A surface that mixes exposed hydrophobic side chains with free backbone groups poses a double problem: a binder must cover the first while replacing the hydrogen bonds that the second make with water. The site here, formed by helices and the C-terminal tail of a glutaredoxin domain-containing protein from Pentapetalae, is such a surface, and the binder is a nanobody. The structures and binding effects described, however plausible, are computed and have not been measured.

Target sequence: MDLITSMVAERPVVIFSKSTCCLSHSMTTLIRSFGANPTIYELDEMTNGQPIESALLQMGCQPSVPAVFIGQKFIGGSKRVMSLHLRNELVPLLINARAIWI

Starting nanobody: QVQLQESGGGLVQAGGSLRLSCTVSGRTINDDSVGWFRQAAGKGREFVAAMRVRYGRTYHTDSVKGRFTISKDSAKNTMYLQMNSLKPEDTAVYYCAHRESSSETRKTQEGVNWGQGTQVTVSS

Backbone model:
Amino acid sequence: MDLITSMVAERPVVIFSKSTCCLSHSMTTLIRSFGANPTIYELDEMTNGQPIESALLQMGCQPSVPAVFIGQKFIGGSKRVMSLHLRNELVPLLINARAIWI
Amino acid sequence: QVQLQESGGGLVQAGGSLRLSCTVSGRTINDDSVGWFRQAAGKGREFVAAMRVRYGRTYHTDSVKGRFTISKDSAKNTMYLQMNSLKPEDTAVYYCAHRESSSETRKTQEGVNWGQGTQVTVSS
Repeated sequence: MDLITSMVAERPVVIFSKSTCCLSHSMTTLIRSFGANPTIYELDEMTNGQPIESALLQMGCQPSVPAVFIGQKFIGGSKRVMSLHLRNELVPLLINARAIWI
Repeated sequence: QVQLQESGGGLVQAGGSLRLSCTVSGRTINDDSVGWFRQAAGKGREFVAAMRVRYGRTYHTDSVKGRFTISKDSAKNTMYLQMNSLKPEDTAVYYCAHRESSSETRKTQEGVNWGQGTQVTVSS
């Protein structure tokens, strides 16, 4: 989607979130714990949040938040991110995106 | 002053193996992070594998997982990258990277040391 692509461009880590979503905040905390500085879009606080949410759903992100992008690539929601973390695959993605160093 | 010396690069046929070495001088690496990055012609430098040496925690990028193994020899202050089942897309200059990790912080590039690189060429 042109909208999502523009929102993640030139940003190492992007998390689409809602201010009321505990799971989104947990993902933000996890990513920050590695030293990354993610860009957070709180969809429920944005006037164009609904089109963004629709685009995320069309990409197959269900539930629509959290949606995590690393290196401009859609990584997934909380289940996928946690799975990568437990397999020690999350940190390499952050390093390749230049979000953190070794 | 920390210095890194890579070795072990060369020309190999697809399916072959190479072992890269990175010897660190100027400090004992027991509390450090040491790893490997690679840069193919016309592309950016990408992460390959690293070890947080103190506890032996390792990381591998997805495209090399199961084929490359990072290991250490603490007596020689040396890290190794064993590369098996090599493919032409593994062709690149491989760089050893070192960072002091006394506080485990990953927020800055300060303190990262790089080797000169060693060429790995995999022919089909």

Numbering runs sequentially along each chain and follows no antibody scheme. Initially, binder F37, F47 and Y59 together cover target V91, P92 and I95, and binder K65 forms a salt bridge with target E89. Binder S33, A50, R99, Q109 and W114 meet the target's tail at W101 and I102. Each trial modifies the incumbent, the best design so far, and only predicted gains are carried forward.

Trial 1 makes the change R52Y in CDR2, where the arginine only grazes target W101 and I102. The result is a predicted loss. No reliable pose emerges, so contacts cannot explain it, although a rigid ring may fit less easily than a flexible chain.

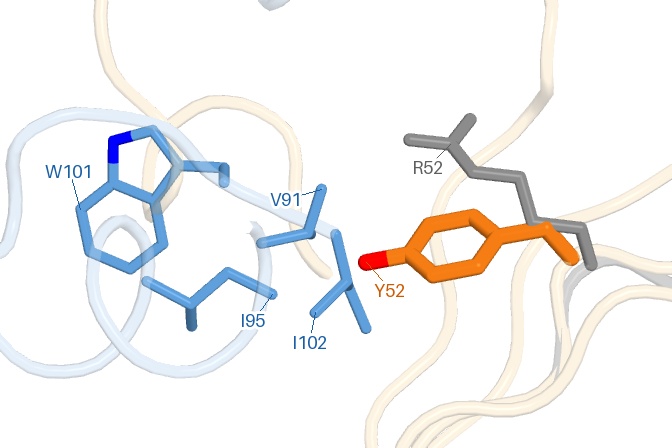
R52Y overlaid on the earlier pose, with the old side chain gray, the new one orange, and target V91, I95, W101 and I102 blue. These views use one predicted model apiece and draw its polar contacts as dashes; the text counts only contacts that most of the models share.

Trial 2 combines N30S in CDR1 with T105H in CDR3; neither original residue touches the target consistently. The pair is predicted to be helpful and is kept. The new residues also lack steady contacts, but the pose shifts: binder F47 and A50 reach target W101, while binder F37 and F47 leave target I102. The effect appears indirect and cannot be assigned to either change.

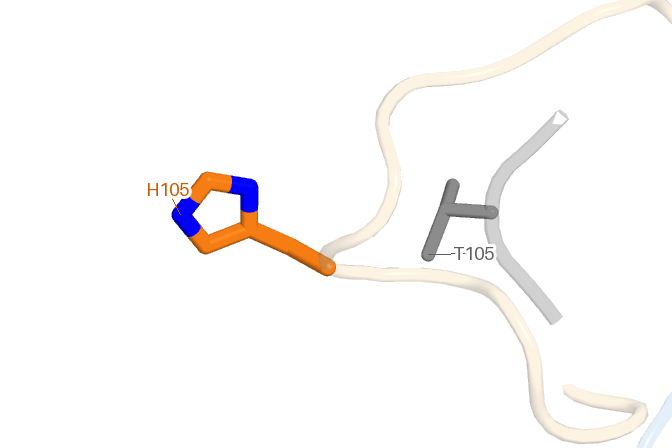
T105H, with the old binder overlaid on the new pose and no target residue near enough to draw.

In trial 3, K107M replaces a CDR3 lysine that rests against target G35 and shares a backbone hydrogen bond with target W101. This variant is a poorer predicted binder. Methionine lies against target A36 and N37 in a shifted pose, and the missing backbone bond may account for the cost.

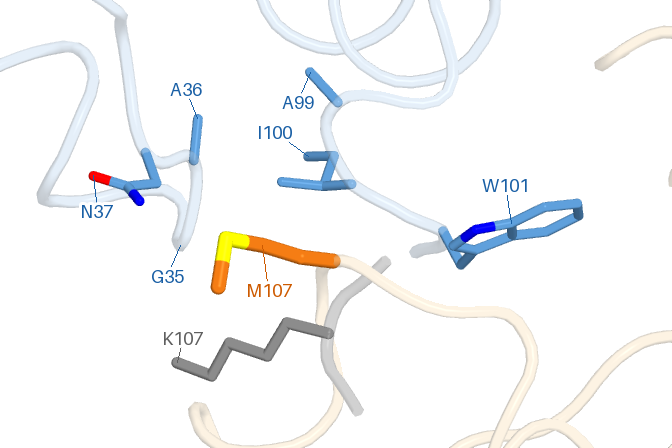
K107M with target G35, A36, N37 and W101.

Trial 4 tests R52L. In the incumbent, this arginine touches target I102 and hydrogen-bonds to its backbone. The change is predicted to be harmful. Leucine preserves the contact but cannot donate the bond, suggesting that nonpolar contact alone is insufficient here.

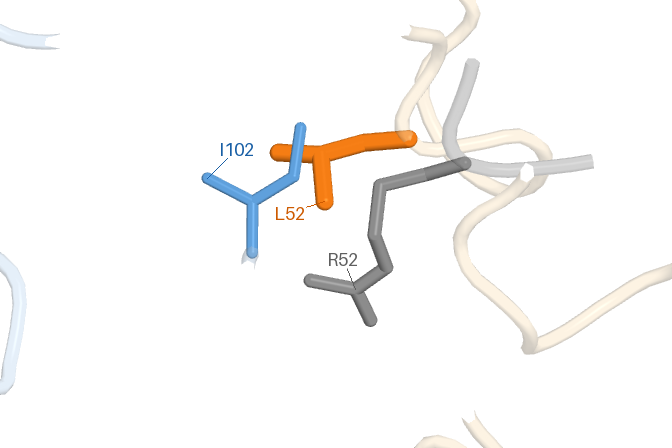
R52L beside target I102.

Trial 5 pairs S33N in CDR1 with Y59F in CDR2. The serine touches target W101 and I102, bonding to the latter's backbone, and the tyrosine covers target V91 and I102. A large predicted loss follows, without a dependable pose. Either asparagine's extra bulk or removal of the tyrosine hydroxyl could be responsible.

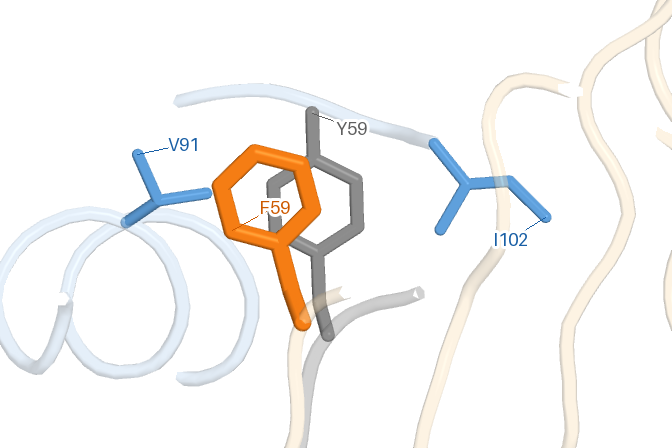
Y59F with target V91 and I102.

Trial 6 joins R52Y to Q109D in CDR3. The arginine bonds to the backbone of target I102; the glutamine bonds to that of target I95 and I100 and touches target R98. The variant is a far poorer predicted binder and cannot be placed with confidence. Aspartate cannot donate hydrogen bonds as glutamine does, but its effect is not separated from that of R52Y.

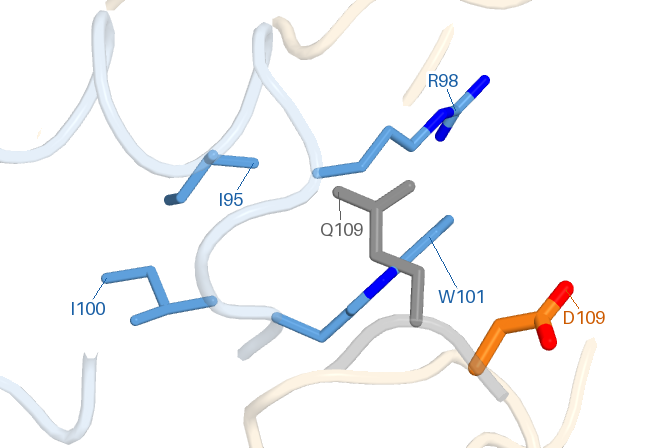
Q109D with target I95, R98, I100 and W101.

Trial 7 introduces V112L at a CDR3 valine lying against target W101. This brings a predicted gain and joins the incumbent. Leucine keeps the contact, and binder S33 moves its hydrogen bond from target I102 to W101. The longer hydrocarbon chain probably fits the indole ring more closely.

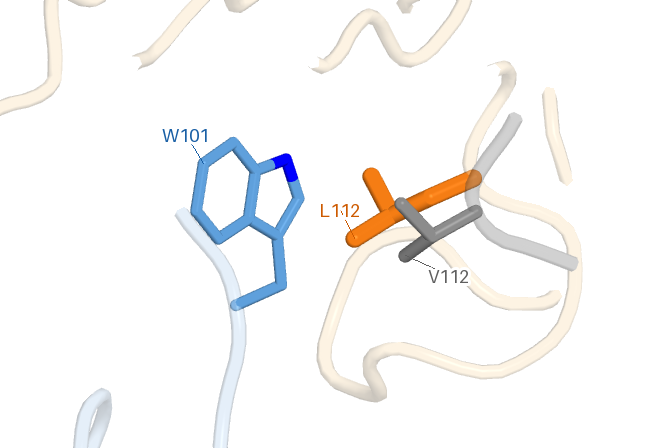
V112L beside target W101.

Trial 8 makes the change R99K, at another CDR3 residue touching target W101. The variant is a better predicted binder and becomes the incumbent. Lysine stays against the ring, while binder R106 now touches target I102 and bonds to its backbone. The slimmer side chain may let the loop settle closer to the tail.

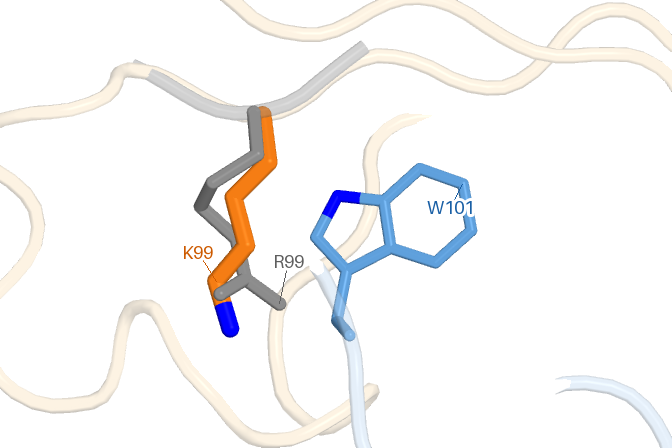
R99K beside target W101.

Trial 9 combines Y59T and K107V. The tyrosine spans target V91, I95 and I102, and the lysine's backbone bonds to that of target W101. Together the changes are predicted to be very harmful, and no trustworthy pose results. Threonine may cover too little surface, or the branched valine may disturb the backbone pairing.

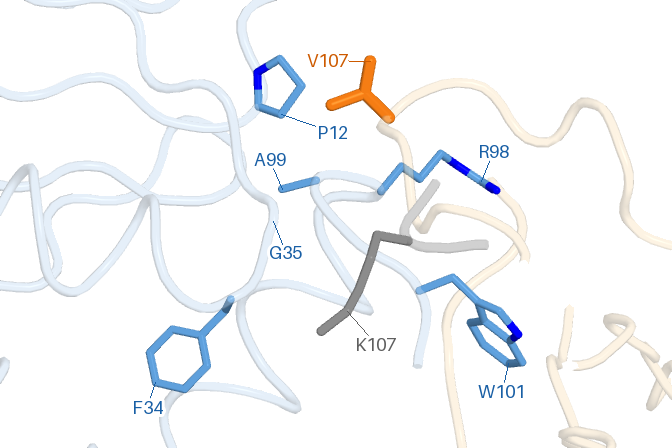
K107V overlaid on the earlier pose, near target F34, G35, R98, A99 and W101.

In trial 10, G35R alters a binder CDR1 glycine that just brushes target W101, while K99R restores arginine against the same ring. The predicted loss is large, and the pose is uncertain. The design from trial 7 held a pose with R99, so crowding by the new arginine at position 35 probably adds to the cost of the reversal.

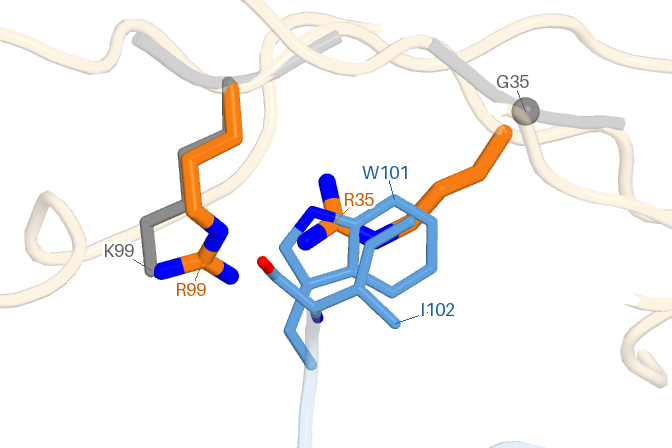
G35R and K99R overlaid on the earlier pose, with target W101 and I102.

Trial 11 couples Y59Q with T108L, replacing the ring over target V91, I95 and I102 and a CDR3 threonine that scarcely reaches target W101. The outcome is a much poorer predicted binder with no settled pose. Loss of the aromatic surface is a plausible cause, though T108L may contribute.

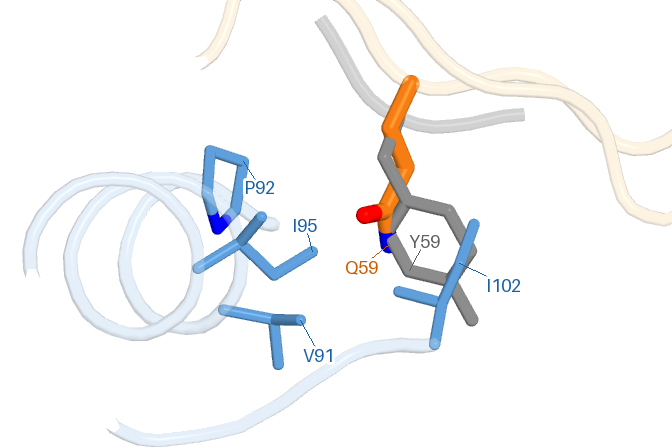
Y59Q with target V91, P92, I95 and I102.

Trial 12 tests S33F alone. The serine hydrogen-bonds to target W101 and nestles against both it and I102. The change is predicted to be very harmful, leaving no reliable pose. Although these neighbours are hydrophobic, a phenyl ring probably lacks room, and it cannot replace the hydroxyl's bond.

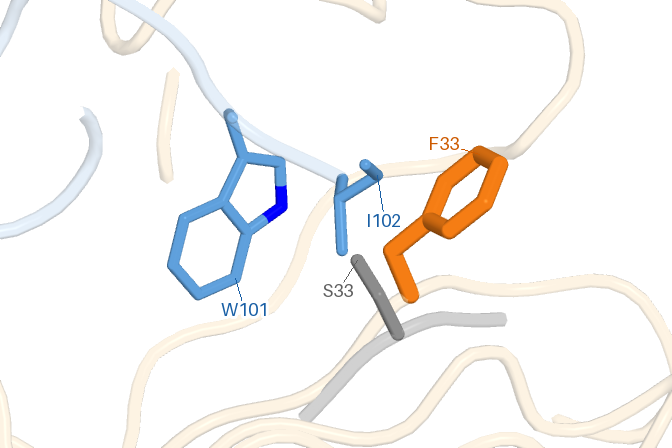
S33F with target W101 and I102.

Trial 13, G35I, adds a branched side chain where the binder's glycine lightly meets target W101. This gives a large predicted loss, and the complex cannot be modelled confidently. As with arginine, the side chain may fill space that the indole needs.

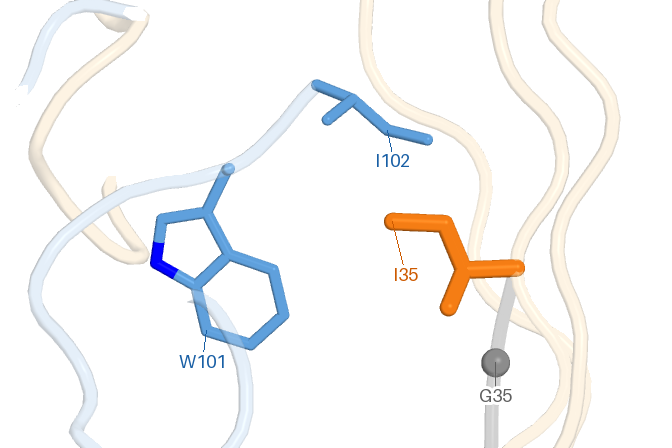
G35I with target W101 and I102.

In trial 14, M51K replaces a CDR2 methionine in marginal contact with target I102. The change is predicted to be harmless but offers no clear gain, so it is not kept. Lysine is equally peripheral, which may explain why its charge is tolerated.

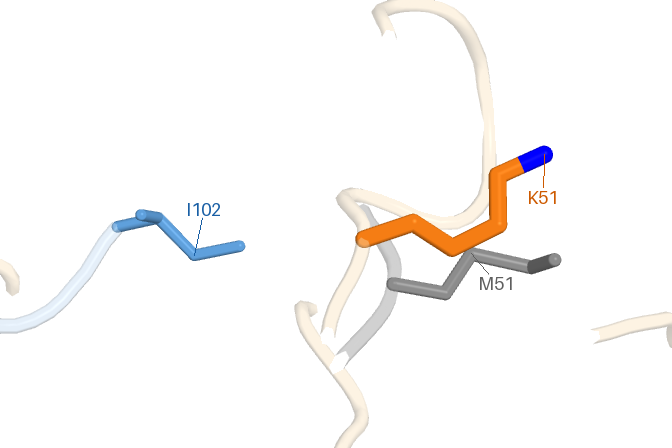
M51K beside target I102.

Trial 15 makes the change S33L at the serine that contacts target W101 and I102. The variant is a far poorer predicted binder, without a credible pose. Aliphatic and aromatic replacements thus fare alike, suggesting a need for small size, a hydroxyl, or both.

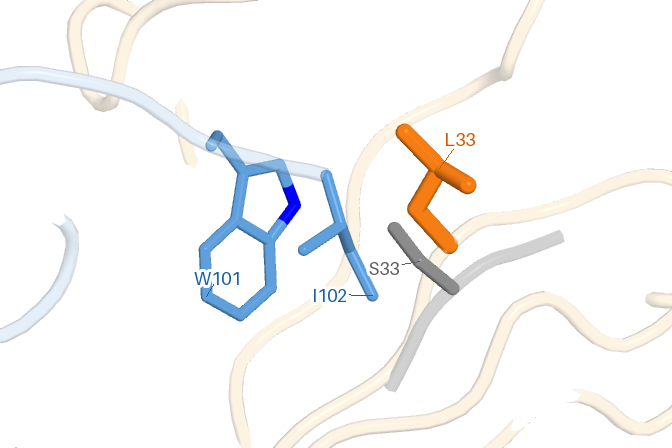
S33L with target W101 and I102.

Trial 16 combines S33L, beside the same tail residues, with R57S, at a CDR2 arginine that skims target N88. The predicted loss is large, and the pose is unresolved. S33L alone suffices for such a result, so little is learned about R57S.

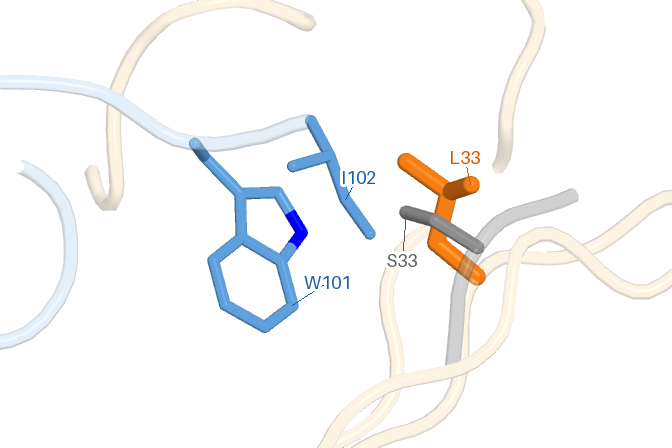
S33L in the paired variant, with target W101 and I102.

Trial 17 pairs R57S with T108P; the original residues make only glancing contact with target N88 and W101, respectively. The pair is predicted to be very harmful. Serine has no lasting contact, proline just brushes target A99, I100 and W101, and binder R106 loses its bond to target I102. Binder S33 switches its bond from target W101 back to I102. Proline may distort CDR3 between the hydrogen-bonding K107 and Q109, but neither change is tested alone.

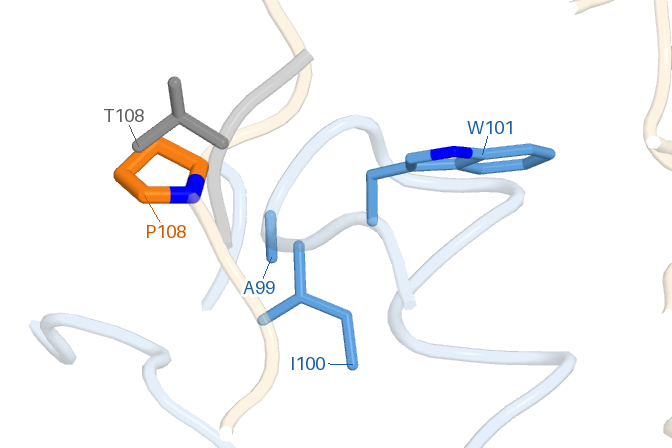
T108P with target A99, I100 and W101.

The best design overall is the incumbent from trial 8, carrying N30S, R99K, T105H and V112L. It is a far better predicted binder than the start, although its interface is modelled with only moderate confidence.

Final sequence: QVQLQESGGGLVQAGGSLRLSCTVSGRTISDDSVGWFRQAAGKGREFVAAMRVRYGRTYHTDSVKGRFTISKDSAKNTMYLQMNSLKPEDTAVYYCAHKESSSEHRKTQEGLNWGQGTQVTVSS

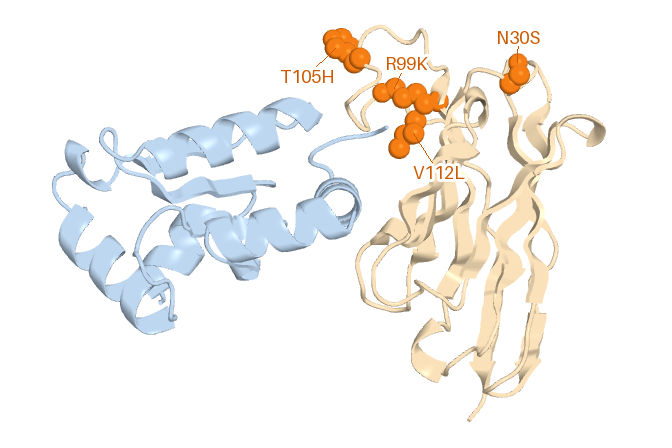
The final complex, with the target pale blue, the binder pale orange, and side chains that differ from the start as orange spheres.

The predictions favor a binder that closely surrounds the target's tail. Target W101 is enclosed by the binder's aromatic F37, small A50 and longer K99 and L112, with lysine preferred to arginine at 99 and leucine to valine at 112. Binder S33 adds a hydrogen bond from a small hydroxyl side chain. The target's exposed backbone finds donors in binder R52, R106 and Q109, and a main-chain partner in K107. On the neighbouring helix, aromatic binder F47 and Y59 cover target V91, P92 and I95, while the positive binder K65 pairs with target E89.

The predictions disfavor bulk at binder positions 33 and 35, leucine or tyrosine at 52, and methionine at 107. Replacing Y59 or Q109, or placing proline at 108, also looks risky, although that evidence comes only from paired changes. Added hydrophobic surface appears useful where there is room for it and the tail remains well supplied with hydrogen bonds.